Biochemist: The target is a PqqD family protein from an unclassified Rothia.

Target sequence: MLYSRHRASAFTLRSDVESTENFETDCLYIANLETSVISIIDGVGIAIWNLLEEPIEDIDLIAAVAQIFGETSEVVAEGTLTFLEHLQESGFVEIQ

Starting minibinder: SPFFNFYQPNVGEYPPIARFFAEQIVEALAAGEKKKAARVITASVEIAMSIENVKEREKFIKIVEEILKKRGLPEALEEFRKLVKENQ

Predicted starting complex, target first:
Amino acid sequence: MLYSRHRASAFTLRSDVESTENFETDCLYIANLETSVISIIDGVGIAIWNLLEEPIEDIDLIAAVAQIFGETSEVVAEGTLTFLEHLQESGFVEIQ
Amino acid sequence: SPFFNFYQPNVGEYPPIARFFAEQIVEALAAGEKKKAARVITASVEIAMSIENVKEREKFIKIVEEILKKRGLPEALEEFRKLVKENQ
Repeated sequence: MLYSRHRASAFTLRSDVESTENFETDCLYIANLETSVISIIDGVGIAIWNLLEEPIEDIDLIAAVAQIFGETSEVVAEGTLTFLEHLQESGFVEIQ
Repeated sequence: SPFFNFYQPNVGEYPPIARFFAEQIVEALAAGEKKKAARVITASVEIAMSIENVKEREKFIKIVEEILKKRGLPEALEEFRKLVKENQ
């Protein structure tokens, strides 16, 4: 399935909207500006969100996540698809 | 799996979220997208009203107002204040 960011989605790194730099790792704030739903993403989820900058097939997204984290597609497939499902259910991504 | 964290904001995270939404209003207006700007203003009020703690809600509202004032957006500031008043 071909996934893309929802057209009403917006995002920012916490480091870009926080006045201090005293956090160990960064996170991503994402929002659907039509529904006012906000979520926080960290870790592998940030990489997945970055890979969604352009429309991408789920199989290609899984392969890219595997490559980035030095794993096989088999290791990351279920977790990646579960995360995409959560993003889609929350209104942050679309299936085209 | 330790790969995925997907969660909702807590109380301490509302100030950066106020800045995030205020910047989205600024960006929409700079792009000439008035309909989008109006929706983001409404979204900011909806989030503010969802904050149960009065002091944190007032802090969120003040941050949005200060950014809109600083960026010279009096029409957006007036609309935001109007919606806040209507929802209190």

Structural biologist: All structures and binding effects here are computed predictions, not measurements.

Biochemist: What does Y7->N, in the binder's N-terminal loop, do?

Structural biologist: Computed binding goes down sharply. Y7 rests against target I40, and their backbones share a hydrogen bond. With asparagine, the binder cannot be placed reliably. Perhaps a short polar side chain gives that backbone pairing too little support.

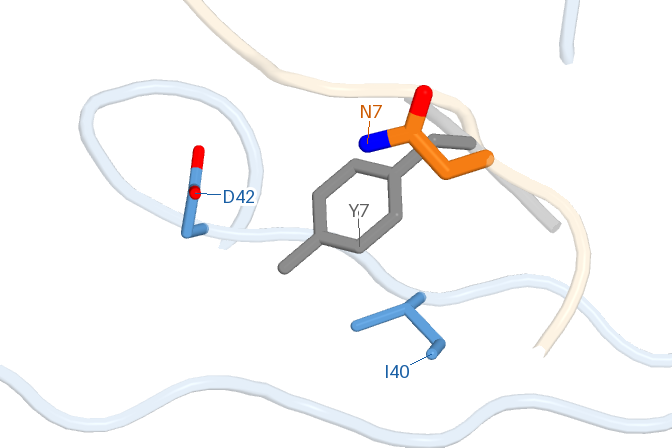
Y7->N near target I40 and D42, with the old side chain gray, the new one orange and target residues blue. The close-ups each come from a single predicted structure, whose polar contacts are dashed; some don't hold up in repeat predictions, and the text doesn't count them.

Biochemist: And N5->D, in the same loop?

Structural biologist: That is a predicted loss. N5 hydrogen-bonds to target D42, whereas aspartate only grazes it. Swapping an amide for a carboxylate removes a donor and probably sets two negative charges against each other.

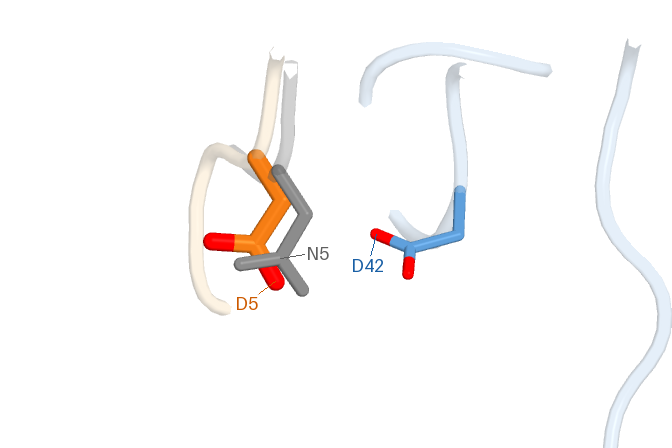
N5->D beside target D42.

Biochemist: How does the Y7->L mutant fare?

Structural biologist: It is expected to reduce affinity. Leucine keeps both the backbone hydrogen bond and the packing with target I40, and binder R19 even gains a salt bridge to target E18, so the contacts don't explain the drop.

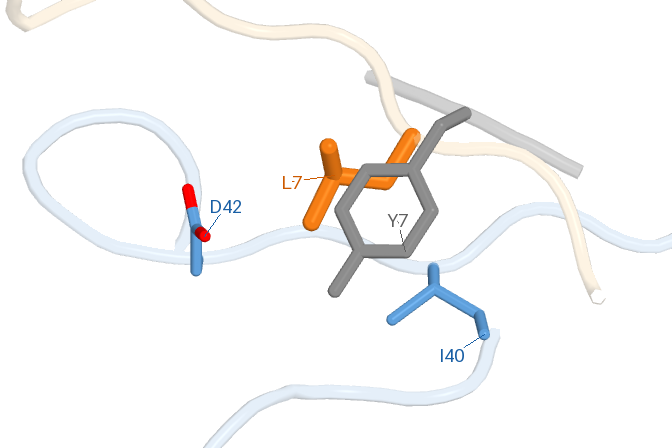
Y7->L with target I40 and D42.

Biochemist: What about F6->M, next door?

Structural biologist: Computed binding goes up, and this becomes the working design. F6 occupies a largely hydrophobic target pocket formed by S39, I41, F83, H86, L87, S90 and F92. Methionine stays there but gives up F83 and S90. A flexible chain may fit more comfortably than a rigid ring.

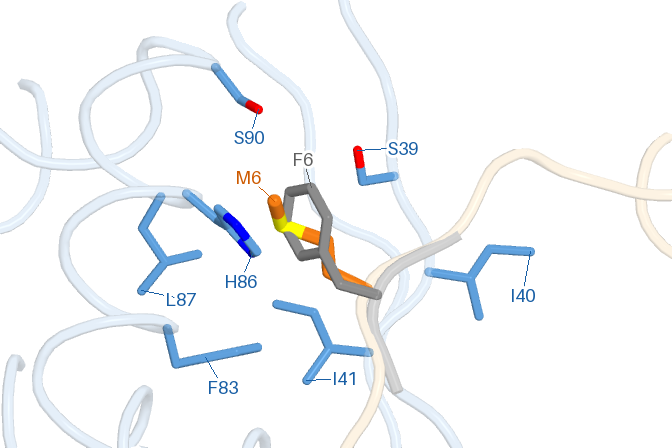
F6->M among target S39, I41, F83, H86, L87 and S90.

Biochemist: What happens with F4->E?

Structural biologist: The calculation strongly disfavors it. In the binder's loop, F4 covers target V44, I48, G79, T80 and F83, while the mutant has no dependable bound arrangement. Placing a charge on this greasy patch likely costs too much lost hydration.

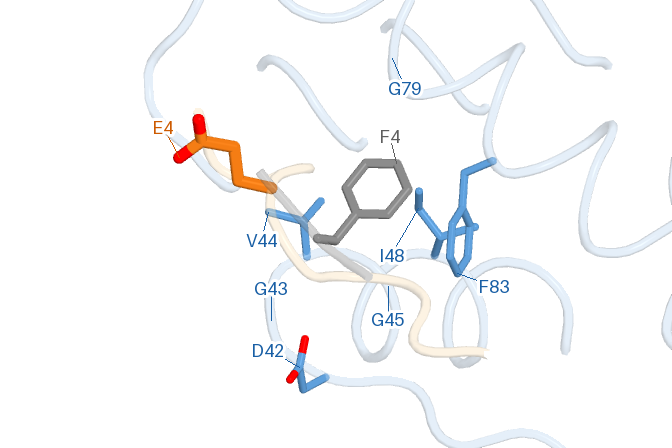
F4->E laid onto the earlier design's pose, near target V44, I48, G79 and F83.

Biochemist: And Y7->R?

Structural biologist: It is expected to enhance affinity, and joins M6 in the working design. Arginine preserves the backbone bond and packing with target I40. Its positive charge may suit nearby target D42, although no salt bridge to that residue appears in this mutant.

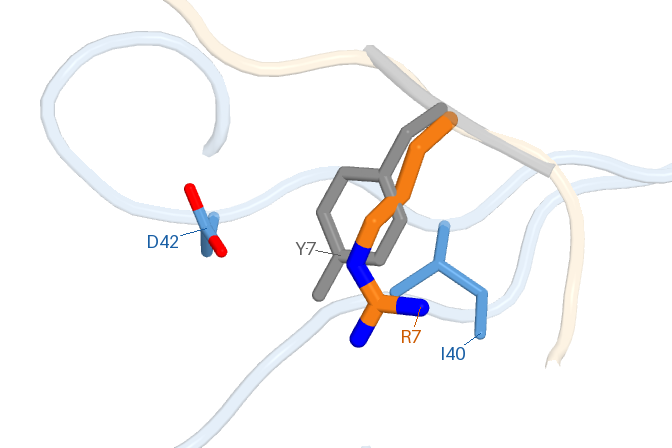
Y7->R near target I40 and D42.

Biochemist: What does R19->Y do in the binder's first helix?

Structural biologist: Computed binding goes down. R19 lies against target V17 and hydrogen-bonds to its backbone, but tyrosine keeps only the packing. Binder P16 also loses touch with target V17, and binder F20 with target A31. Arginine's flexible reach may help seat this helix.

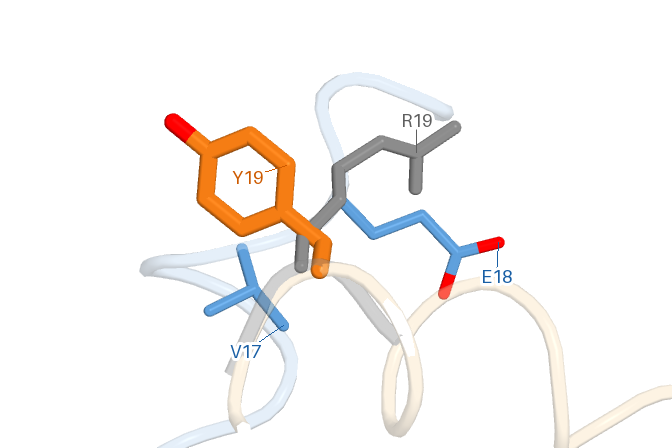
R19->Y beside target V17 and E18.

Biochemist: And F21->A, further along that helix?

Structural biologist: It gives a large predicted loss. F21 fills the space against target A31, L33 and I38, while alanine makes no lasting contact. A methyl group is presumably too small to cover that hydrophobic surface.

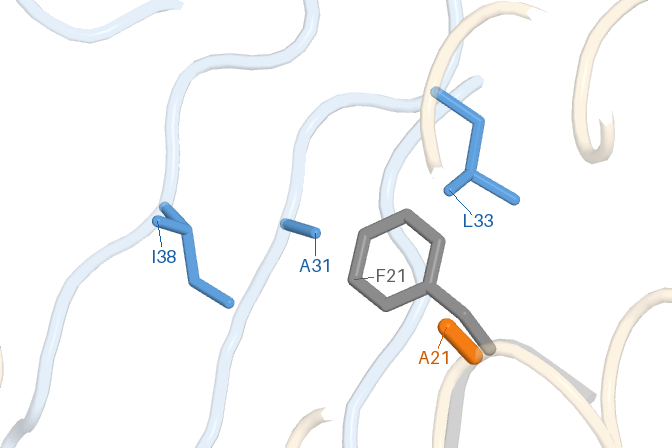
F21->A with target A31, L33 and I38.

Biochemist: How about its neighbour, F20->T?

Structural biologist: Computed binding falls steeply. F20 spreads across the target's strands, touching A10, F11, T12, Y29, A31 and I38. Threonine reaches only T12, and binder R19 and R39 lose hydrogen bonds to the target backbone. The ring appears to anchor more than its immediate surroundings.

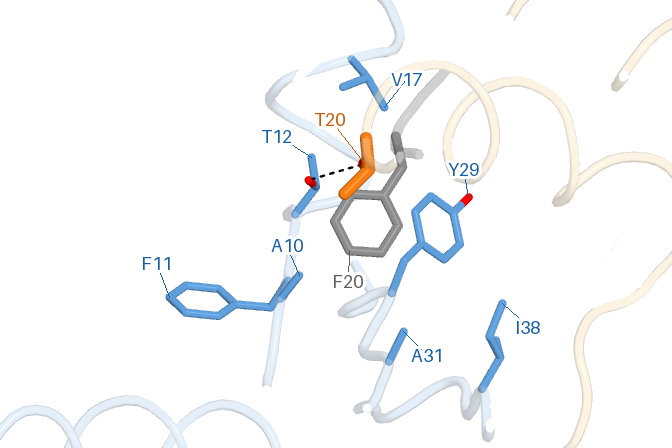
F20->T among target A10, F11, T12, Y29, A31 and I38.

Biochemist: What comes of E13->Q, also in the first helix?

Structural biologist: It is expected to reduce affinity greatly. Both side chains lean on target I40. Elsewhere, binder R7 gains a salt bridge to target D42 and binder F20 loses target A31. These shifts hardly explain so large an effect, but the negative charge may matter with target R14 nearby.

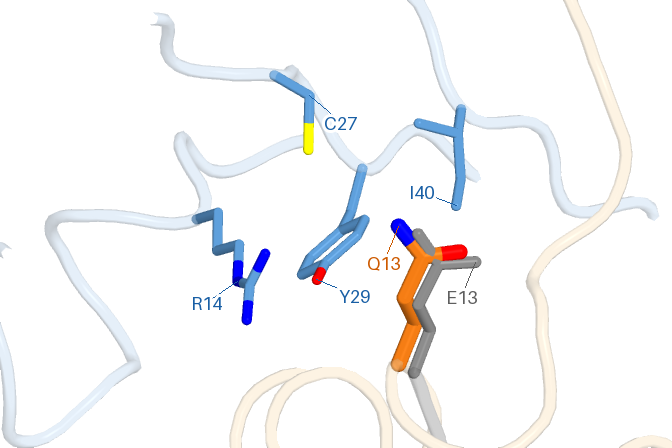
E13->Q near target R14, Y29 and I40.

Biochemist: Back in the loop, what about Q8->V?

Structural biologist: Computed binding is essentially unchanged, so Q8 stays. Glutamine only brushes target I38 and S39, and valine makes no persistent contact, suggesting that this side chain contributes little.

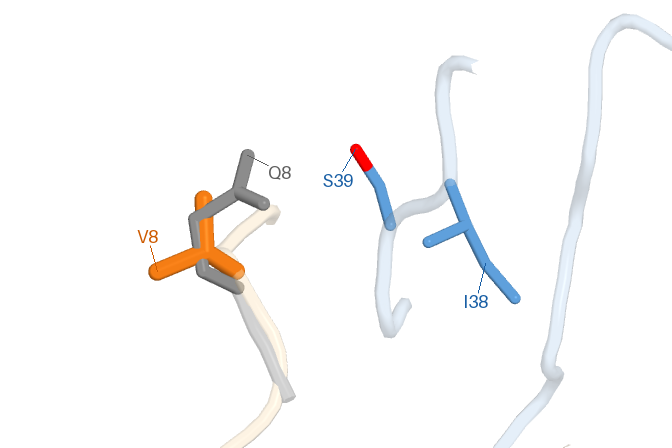
Q8->V beside target I38 and S39.

Biochemist: And the F4->P substitution?

Structural biologist: The calculation is about neutral on it, and F4 is kept. Proline leaves the hydrophobic patch and touches target D42. Meanwhile, binder F3 picks up target T80, and binder M6 picks up target F83 and L87. Neighbours may compensate when the replacement is uncharged.

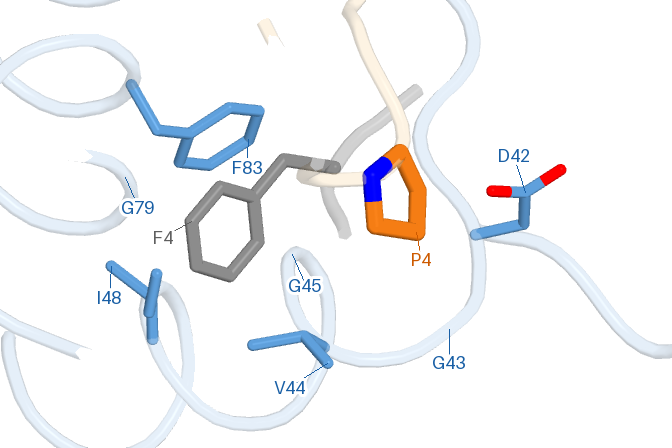
F4->P with target D42, V44, I48, G79 and F83.

Biochemist: How does I17->Y fare in the first helix?

Structural biologist: It is disfavored by the calculation. Tyrosine retains isoleucine's packing with target Y29 and I38, adds I40, and hydrogen-bonds to the target backbone at I30 and S39. However, binder P16, R19 and F20 each lose an interaction, so the larger ring may gain its contacts at their expense.

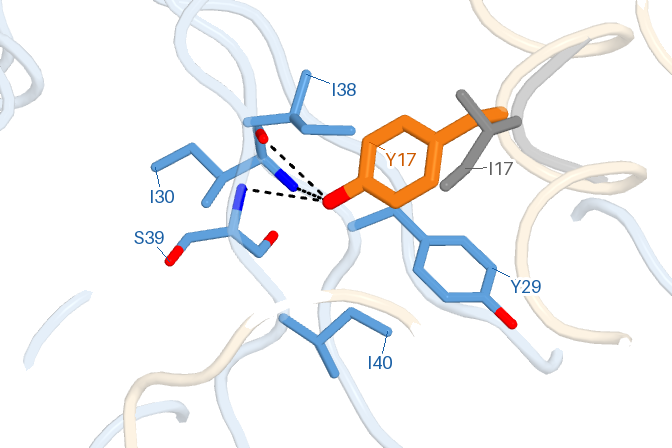
I17->Y among target Y29, I30, I38, S39 and I40.

Biochemist: What does M6->L do?

Structural biologist: Predicted affinity holds about level, and M6 remains. Leucine sits against target S39, I41, H86 and F92, as methionine does in the working design, and adds F83 and L87. The pocket seems content with either aliphatic side chain.

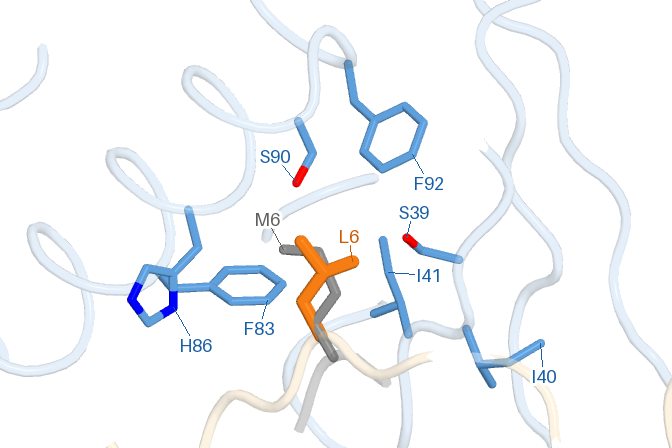
M6->L among target S39, I41, F83, H86 and F92.

Biochemist: And R7->K?

Structural biologist: That brings a predicted loss. Lysine makes the same backbone bond and packing with target I40, so the contacts offer no explanation. Positive charge alone seems insufficient, and arginine's longer reach or flat guanidinium group may matter.

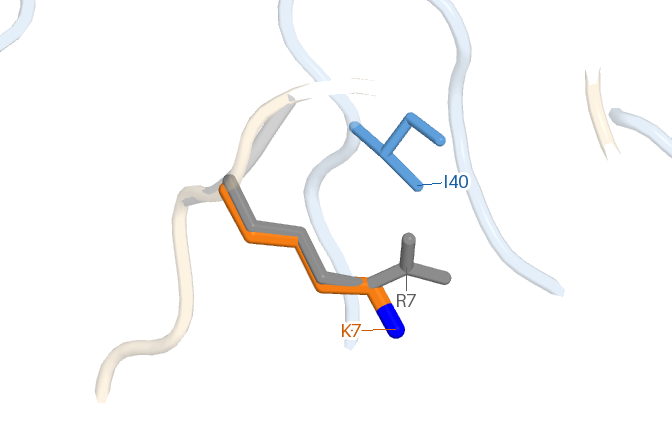
R7->K beside target I40.

Biochemist: What about A43->V, in the binder's second helix?

Structural biologist: There is no clear change in computed binding, so it isn't carried forward. Valine turns alanine's glancing contact with target L33 and S36 into closer packing, but binder F21 loses target L33. The effects may cancel.

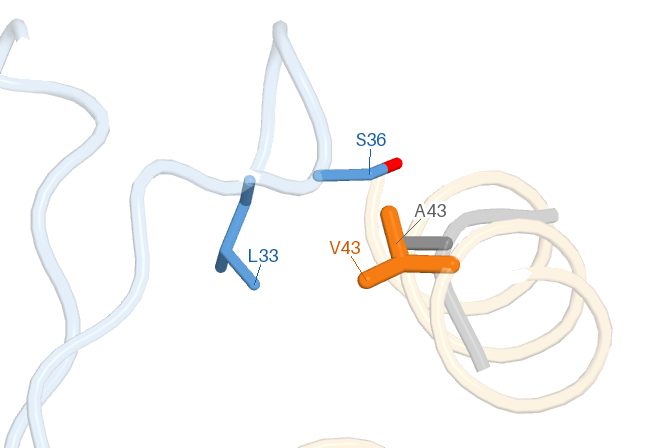
A43->V with target L33 and S36.

Biochemist: How does the R19->L mutant compare?

Structural biologist: Affinity is expected to drop. Leucine's side chain cannot make arginine's hydrogen bond to the target V17 backbone and scarcely reaches that residue. Binder P16 loses it too. As with tyrosine, the long polar side chain seems to be missed.

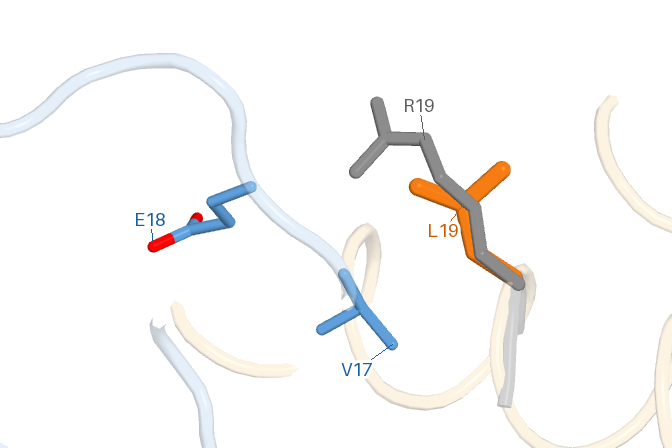
R19->L near target V17 and E18.

Biochemist: And P16->G, in the same helix?

Structural biologist: This is a predicted gain, and it enters the working design. Proline presses against target V17, E18 and Y29, which glycine merely skims. Binder E13 now reaches target Y29, and binder M6 reaches target L87. Removing the rigid ring may let the rest of the interface settle.

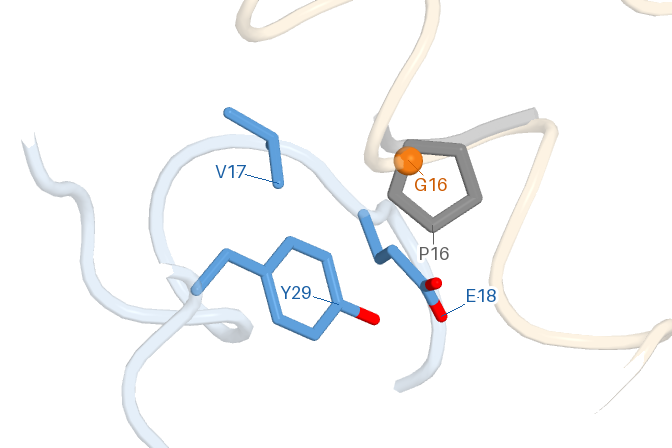
P16->G beside target V17, E18 and Y29.

Biochemist: Which design comes out best overall?

Structural biologist: The one carrying F6->M, Y7->R and P16->G, with a large predicted gain over the start and a confidently modelled interface.

Final sequence: SPFFNMRQPNVGEYPGIARFFAEQIVEALAAGEKKKAARVITASVEIAMSIENVKEREKFIKIVEEILKKRGLPEALEEFRKLVKENQ

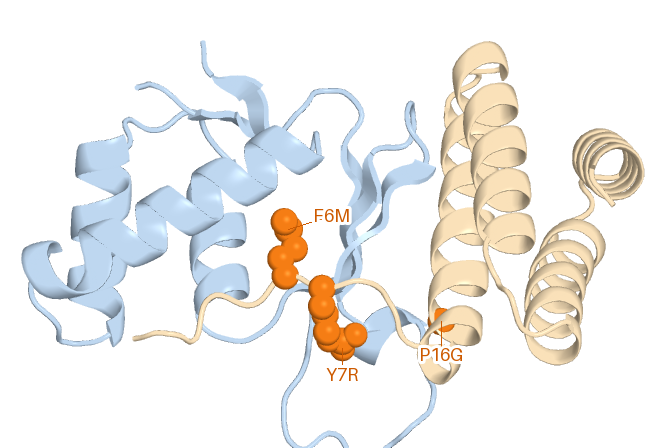
The final complex, with the target pale blue, the binder pale orange and side chains that differ from the start as orange spheres.

Biochemist: So what does this target want from a binder?

Structural biologist: The predictions favor a loop and a helix working together. In the binder's loop, they favor methionine or leucine at position 6, in the pocket around target I41, H86 and F92. They prefer arginine at 7, whose backbone pairs with target I40, and asparagine at 5, facing target D42.

In the binder's first helix, they favor large hydrophobic side chains at 20 and 21 over the target's strands, isoleucine rather than tyrosine at 17, and glycine rather than proline at 16. Binder E13, which forms a salt bridge with target R14 in the final model, is preferred to its neutral amide. Arginine is also favored at 19, although its hydrogen bond is absent from that model.

The calculations argue against acidic residues at binder positions 4 and 5, shrinking F20 or F21, and treating lysine as equivalent to arginine. Extra contacts alone do not assure a predicted gain, especially when neighbouring residues lose theirs.